The target is an HPF/RaiA family ribosome-associated protein from Pseudomonadota.

Target sequence: MQVQVNTDRQIQGGESLARWVEQETLTRLARFREYLTRVEVFLSDENAGKAGASDKRCRMEARPAGRPPVTVTATADKVADAFIATTDKLVRALETDIGRGKNHKGSDTIRTADGE

Starting minibinder sequence: PENLLDFFPENRPEIVGGNPRFDRELISLVIDFEQKGGSAESAAELERLLDKYAGEIEPELRDTMLRFIRQ

Predicted starting complex, target first:
Amino acid sequence: MQVQVNTDRQIQGGESLARWVEQETLTRLARFREYLTRVEVFLSDENAGKAGASDKRCRMEARPAGRPPVTVTATADKVADAFIATTDKLVRALETDIGRGKNHKGSDTIRTADGE
Amino acid sequence: PENLLDFFPENRPEIVGGNPRFDRELISLVIDFEQKGGSAESAAELERLLDKYAGEIEPELRDTMLRFIRQ
Repeated sequence: MQVQVNTDRQIQGGESLARWVEQETLTRLARFREYLTRVEVFLSDENAGKAGASDKRCRMEARPAGRPPVTVTATADKVADAFIATTDKLVRALETDIGRGKNHKGSDTIRTADGE
Repeated sequence: PENLLDFFPENRPEIVGGNPRFDRELISLVIDFEQKGGSAESAAELERLLDKYAGEIEPELRDTMLRFIRQ
């Protein structure tokens, strides 16, 4: 499972933020590692320079092998809170996605673990 | 190791304080502080959190974070 972190220019924190988000995504989604090929995380500031609630947005797009991507989003006052909220939504969405596909390739295949 | 987020190289809340609520709140405010370039408002939120959990965190950890916030 590959993780890519994309930040809006308005989102400061540089490589330290991107590294934390990448590691946290890998940790929180570890049980989906064989189901997902790629996860993209998008962090943006919807109201840069404004005082106000919920001005940070996170969007996550998870890509299962051979299935449509699962996309979720959340907003919060702080970028990490938006990311955590979005990740929680993604976990629930992936659990539902797997459960609906009982004959899904990952669930009905006793693979020899050749999924890298 | 030049900012508060680099203080947690493993990026694990349990490494920092051992209290899951404190660690989660802490990382959110640390990221906010760095994102805002160490603004007075974000620094004040971090200090309030450190005061809120003063009896539950290691004094050395608290002192180290206060030094980073105040530089």

All structures and binding outcomes described here are computed, and none comes from an experiment.

The first variant, I27Y/D32E/E34N/Q35D, ranks worse than the starting design. In the starting binder's second helix, Ile27 rests on target Trp20, Asp32 on target Lys78, and Gln35 on target Gln12 and Val79, while Glu34 only grazes the target. The variant cannot be placed reliably, so its contacts are unknown and no single swap can be blamed.

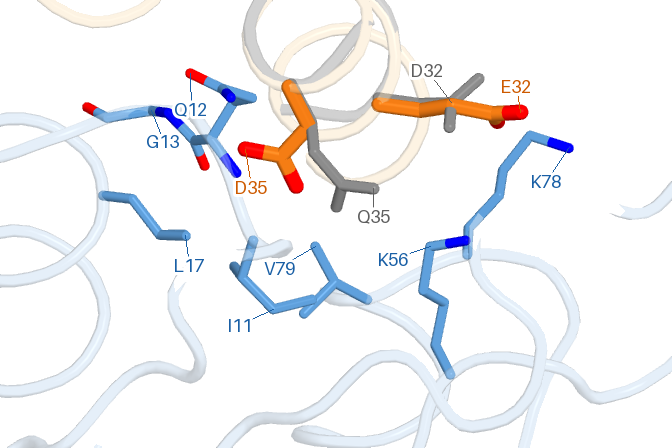
Q35D and D32E overlaid on the earlier pose near target Gln12, Lys78 and Val79, with old side chains gray, new ones orange and target residues blue. These views use one predicted model apiece and draw its polar contacts as dashes; the text goes by what most predictions agree on, which may be fewer bonds.

With I27N/I31V/Q35E/G55S, computed binding goes up sharply. Binder Asn27 stays against target Trp20 and adds a hydrogen bond that an isoleucine side chain cannot make. The smaller Val31 keeps target Trp20 and Ala80 but lets go of Leu17. Glu35 still lies on target Val79, and its new charge pairs with target Lys56, while Ser55 makes no lasting contact. Elsewhere, binder Arg12 and Arg24 gain salt bridges to target Glu24 and Asp81, respectively, and Arg24 is no longer close to the like charge of target Arg28. Better polar pairing probably contributes, though no swap is isolated. All four are carried forward.

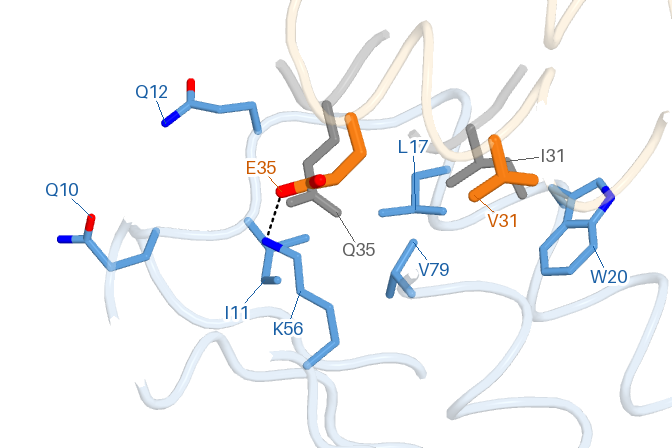
Q35E and I31V among target residues including Leu17, Trp20, Lys56 and Val79.

R12Q/P13R/E34Y/E45S is predicted to be highly damaging relative to the best design so far. It removes the charges that pair binder Arg12 with target Glu24 and binder Glu45 with target Lys78. Binder Pro13 and Glu34 have little or no target contact to lose. Weaker charge pairing or an altered first helix could be responsible, but there is no dependable model of the complex to check.

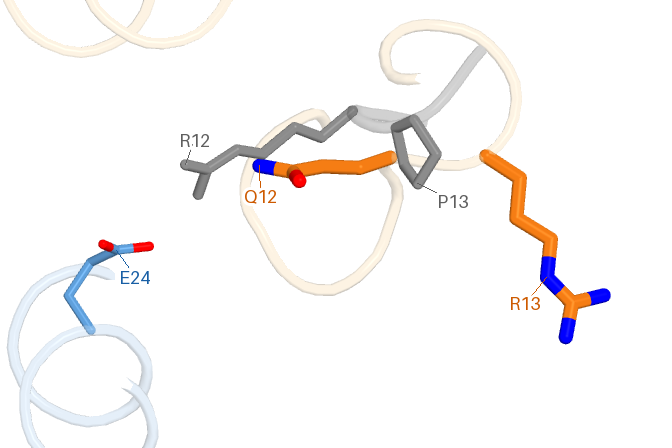
R12Q and P13R, superimposed on the earlier pose, with target Glu24.

The next variant, S55D/T64A, ranks better and becomes the best design so far. These positions lie in the binder's third and fourth helices, and neither touches the target consistently before or after. The contacts do not explain the gain.

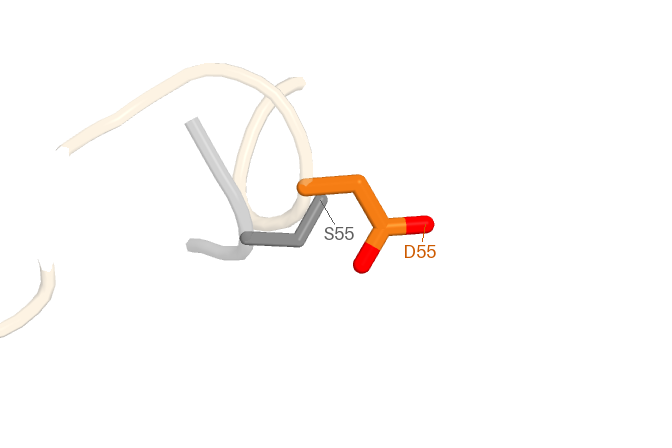
The S55D swap, with no target residue near enough to draw.

Computed binding falls steeply with V16G/N27I/G37Q/E56Q. Isoleucine at binder position 27 still leans on target Trp20 but gives up the hydrogen bond, and a new one from binder loop residue Gln37 to target Gln12 does not rescue the variant. Binder positions 16 and 56 remain off the interface, although glycine at 16 may loosen the first helix. Either that flexibility or the nonpolar side chain at 27 could contribute.

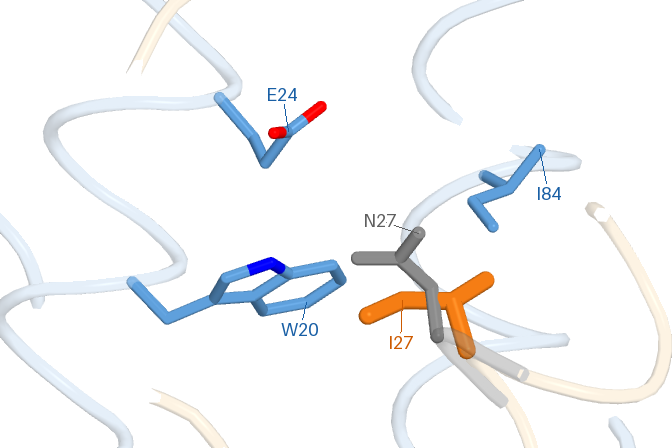
N27I beside target Trp20, Glu24 and Ile84.

D32Y/E35H ranks far worse. In the best design so far, binder Glu35 hydrogen-bonds to the backbone of target Gln12 and forms a salt bridge with target Lys56, while binder Asp32 sits against target Lys78. The swaps put rings in place of acids beside these lysines, plausibly a poorer match in both charge and shape. No reliable binding mode emerges.

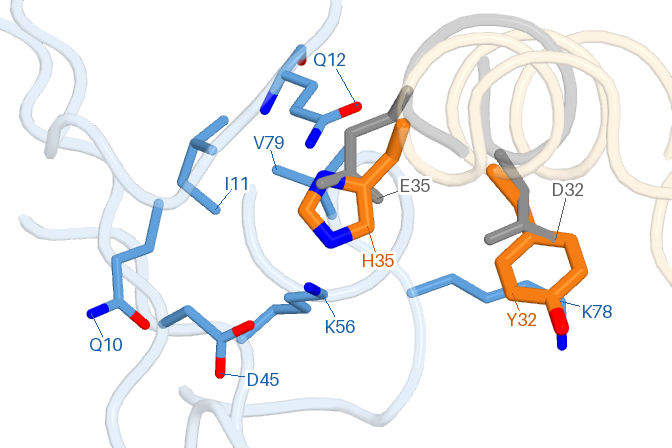
E35H and D32Y laid onto the earlier pose, near target Gln12, Lys56, Lys78 and Val79.

For L5Y/D6E/S28T/E35D, the predicted damage is also large. Beforehand, binder Leu5 nestles against target Ser16, Leu17 and Trp20, Asp6 pairs with target Arg19, and Ser28 hydrogen-bonds to target Asp81. Every charge is preserved, which suggests a problem of size or reach: tyrosine may crowd the leucine site, and the shorter Asp35 may fall short of target Lys56. The variant's placement is too uncertain to confirm either idea.

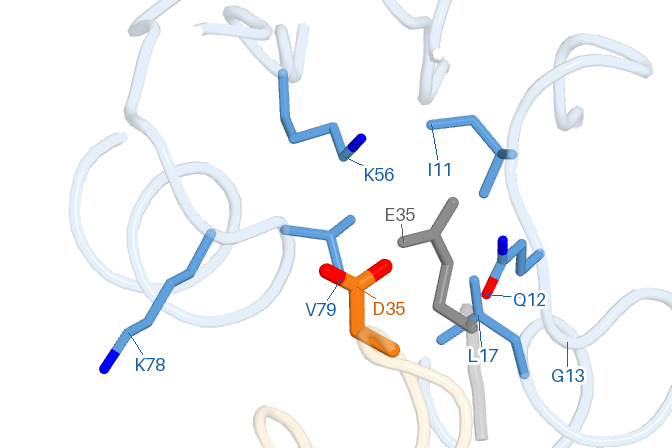
E35D with nearby target residues, including Gln12, Lys56 and Val79.

N3I/N27S/L29Y/E35R sends computed binding far down. It replaces binder Asn3 and Asn27, which hydrogen-bond to target Ser16 and Trp20, respectively, and enlarges Leu29 beside target Lys78. It also reverses the charge facing target Lys56. Repulsion there is a reasonable suspect, but the new contacts cannot be modelled with confidence.

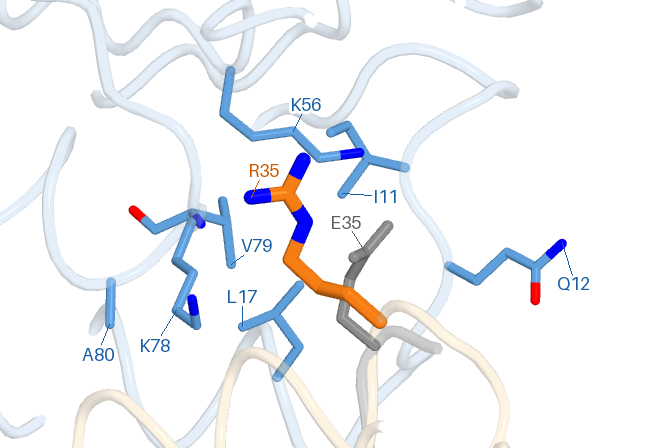
E35R set on the earlier pose, with target Gln12, Lys56, Lys78 and Val79.

The variant D6S/R24E/L29A/E45I ranks much worse. Binder Asp6 and Glu45 lose the charges that attract target Arg19 and Lys78, and Ala29 offers that lysine less surface. Binder Arg24, which pairs with target Asp81 and lies along target Ile84, becomes an acid itself. The model finds no convincing arrangement, consistent with a broad loss of charge complementarity.

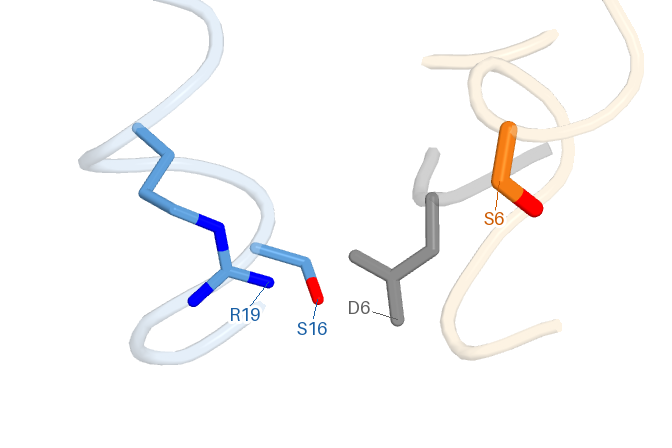
D6S overlaid on the earlier pose beside target Ser16 and Arg19.

The single swap P9M is predicted to be strongly advantageous. Pro9, in the binder's first helix, has no stable contact with the target, whereas Met9 lies against target Arg19 and Trp20. Its long, flexible, nonpolar side chain suits both an indole ring and the hydrocarbon stretch of an arginine, and removing proline may also steady the helix. In addition, binder Arg12 no longer sits near the like charge of target Arg28. Met9 joins the best design so far.

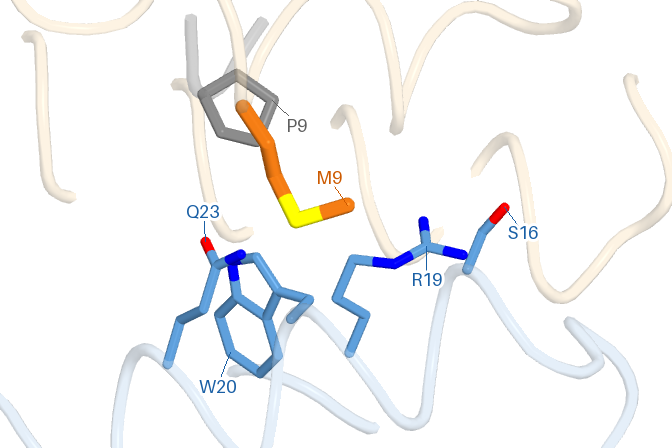
P9M with target Ser16, Arg19, Trp20 and Gln23.

With M9V/R12V/L29F/E35D, computed binding drops a long way. Valine is short and branched, so it may miss the target Arg19 and Trp20 surface from binder position 9, and it cannot form a salt bridge to target Glu24 from position 12. The other swaps reshape the side chains facing target Lys78 and Lys56. Without a trustworthy structure, these effects remain conjecture.

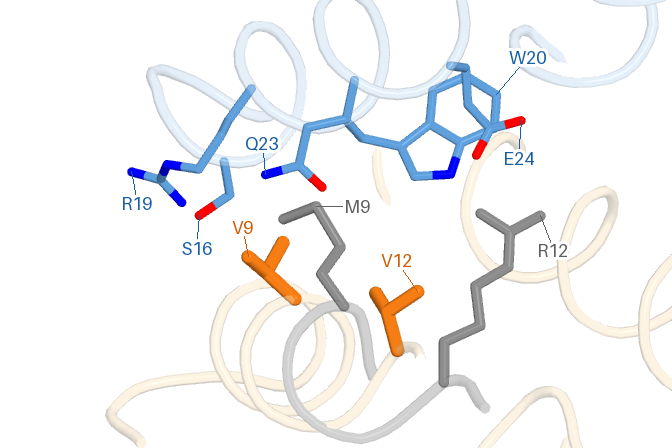
M9V and R12V superimposed on the earlier pose, near target Arg19, Trp20 and Glu24.

L5E/N27V is predicted to be severely damaging. Both binder positions meet target Trp20 in the best design so far. Glutamate brings a charge to a site filled by nonpolar leucine, while valine removes the amide that hydrogen-bonds to the tryptophan. Either could spoil the fit, and the variant has no well-defined position on the target.

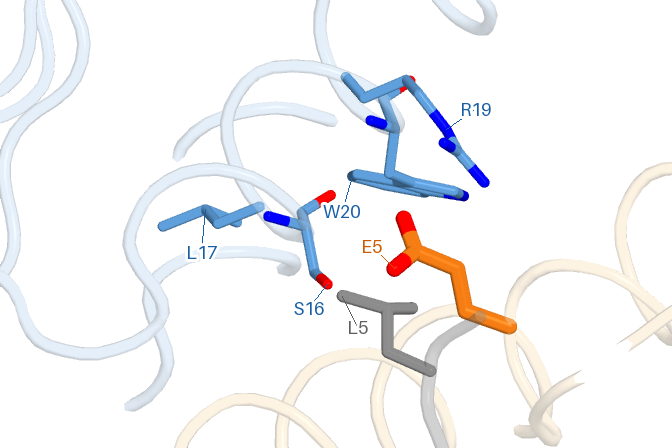
L5E next to target Ser16, Leu17, Arg19 and Trp20.

N27Q/E45A is predicted to be tolerated, ranking about level with the best design so far. Binder Gln27 only brushes target Trp20 and its surroundings, without the hydrogen bond, and Ala45 gives up the salt bridge to target Lys78. Neither interaction appears indispensable here. The swaps are not kept.

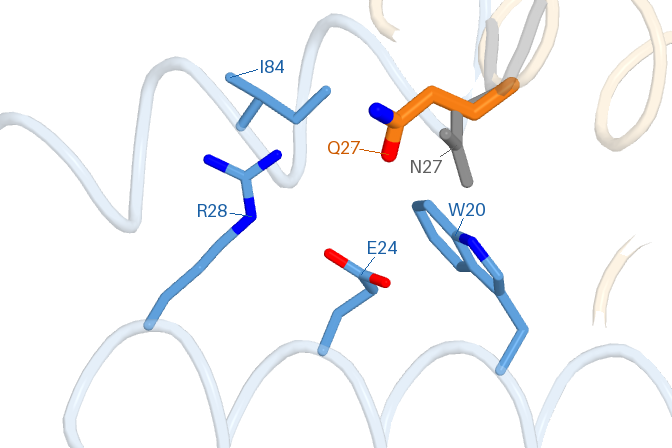
N27Q amid target Trp20, Glu24, Arg28 and Ile84.

Computed binding goes down with F7Y/M9Q/E35Q/S39D. Binder Gln9 retains contact with target Trp20 but not Arg19. Binder Gln35 stays on target Val79 and makes a backbone-to-backbone hydrogen bond with target Gln12, yet loses the salt bridge to target Lys56. Binder Val31 also picks up target Val79, while binder positions 7 and 39 stay out of contact. The losses at 9 and 35 are the likeliest causes.

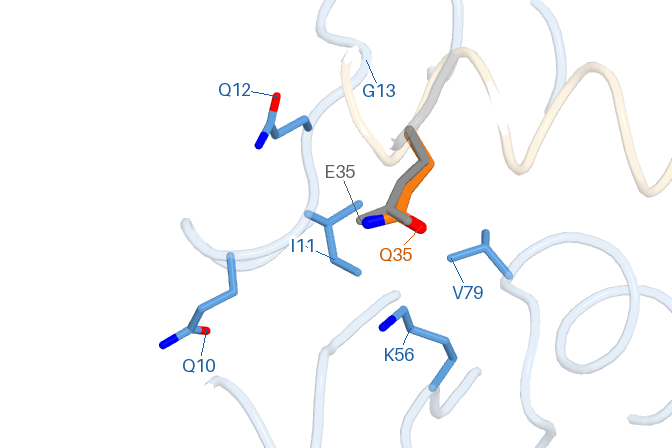
E35Q near target Gln12, Lys56 and Val79.

On its own, M9R ranks worse. Binder Arg9 still covers target Arg19 and Trp20 and adds a hydrogen bond to target Gln23, but it brings a positive charge close to that of Arg19. Other contacts shift too: target Ser16 hydrogen-bonds to binder Glu34 instead of Asn3 and Asp6, and binder Arg24 loses its salt bridge to target Asp81. Length alone seems insufficient at position 9, with repulsion a probable cost.

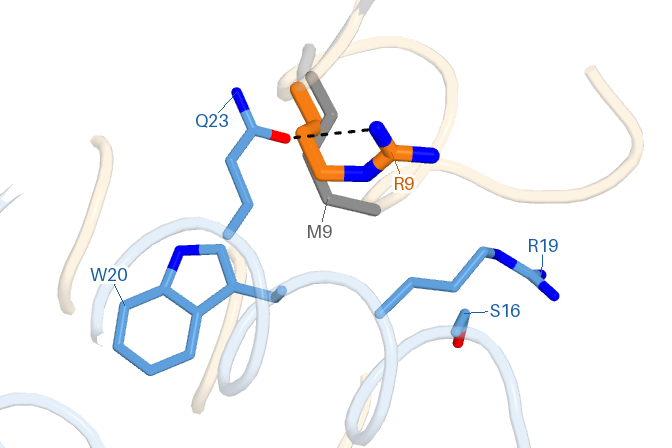
M9R alongside target Ser16, Arg19, Trp20 and Gln23.

N3T leaves computed binding essentially unchanged and is not adopted. In the binder's opening loop, threonine hydrogen-bonds to target Ser16 as asparagine does, and binder Glu34 settles against target Gly13 and Ser16. Either small polar side chain apparently serves.

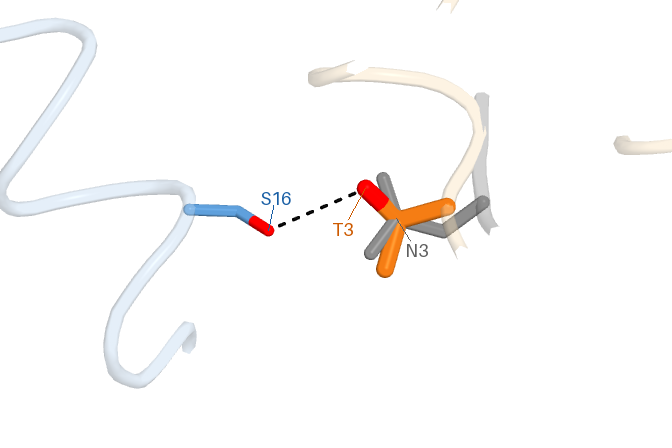
N3T beside target Ser16.

M9L/R12Q/N27D/L29Y is predicted to be damaging. Binder Leu9 keeps target Arg19 and Trp20, and Tyr29 keeps target Lys78. Binder Gln12, however, only skims target Glu24, where arginine forms a salt bridge. Binder Asp27 remains on target Trp20 without the hydrogen bond, and pairs with target Arg28 while approaching the like charge of target Glu24. Poorer electrostatics around that glutamate may explain the decline.

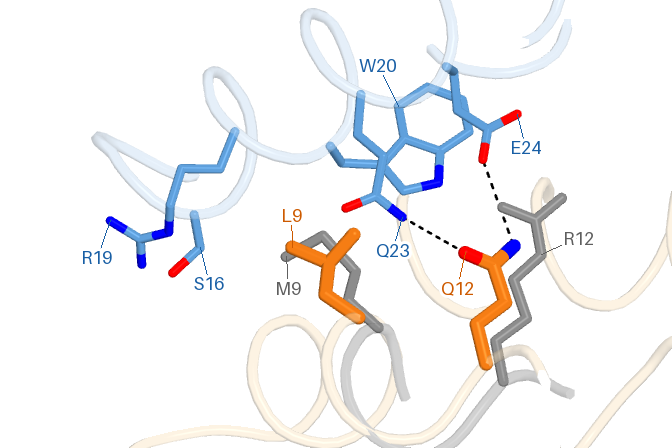
M9L and R12Q with target residues including Arg19, Trp20 and Glu24.

Taken alone, E45A ranks about the same as the best design so far, which stays in place. Alanine in the binder's third helix loses the salt bridge to target Lys78 and makes no steady contact in its place. The pairing therefore seems to add little, as is common when water competes for charged groups.

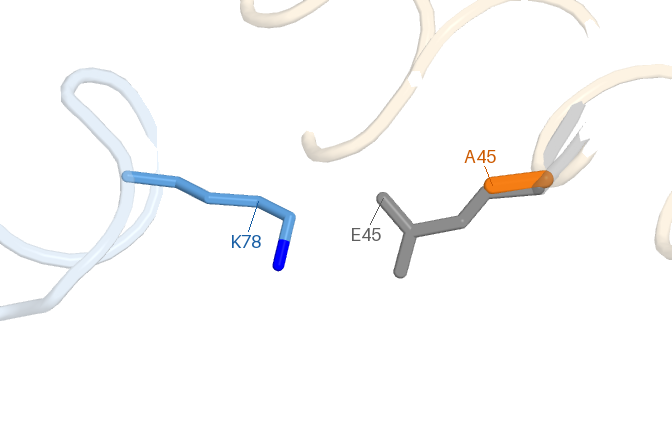
E45A and target Lys78.

The best design overall carries P9M/I27N/I31V/Q35E/G55D/T64A. It ranks far better than the starting design, and its interface is predicted with confidence.

Final sequence: PENLLDFFMENRPEIVGGNPRFDRELNSLVVDFEEKGGSAESAAELERLLDKYADEIEPELRDAMLRFIRQ

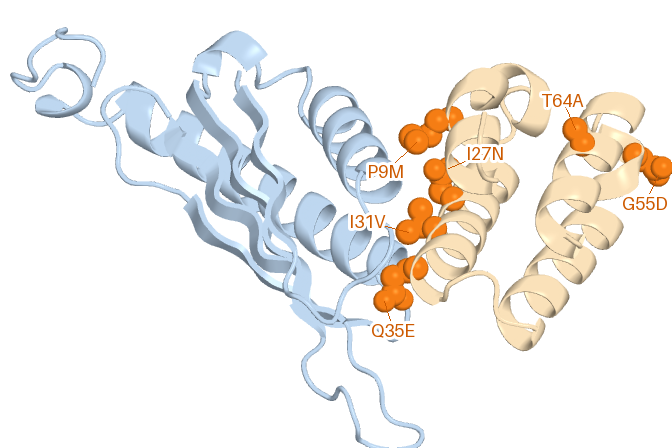
The whole final complex, with the target pale blue, the binder pale orange and side chains that differ from the start as orange spheres.

The predictions favor a binder whose first two helices surround target Trp20, with nonpolar Leu5, Met9 and Val31 and a neutral amide at position 27. The clearest evidence is at binder position 9, where methionine reaches target Arg19 and Trp20 and outranks both proline and arginine in single swaps.

Around this center they favor complementary charges: binder Asp6 opposite target Arg19, Arg12 opposite target Glu24, Arg24 opposite target Asp81, and Glu35 opposite target Lys56. Binder Ser28 adds a hydrogen bond to target Asp81, and binder Leu29 and Asp32 lie against target Lys78. Binder position 3 accepts asparagine or threonine, and position 45 does not need its charge. Binder Asp55 and Ala64 are favored as a pair, for reasons the contacts do not reveal.

The predictions argue against a positive charge at binder position 9. Less certainly, because these swaps come only in combinations, they also argue against a charged or aromatic residue at 5, a nonpolar or acidic one at 27, losing the arginine at 12 or 24, and shortening, neutralizing or reversing the charge of the glutamate at 35.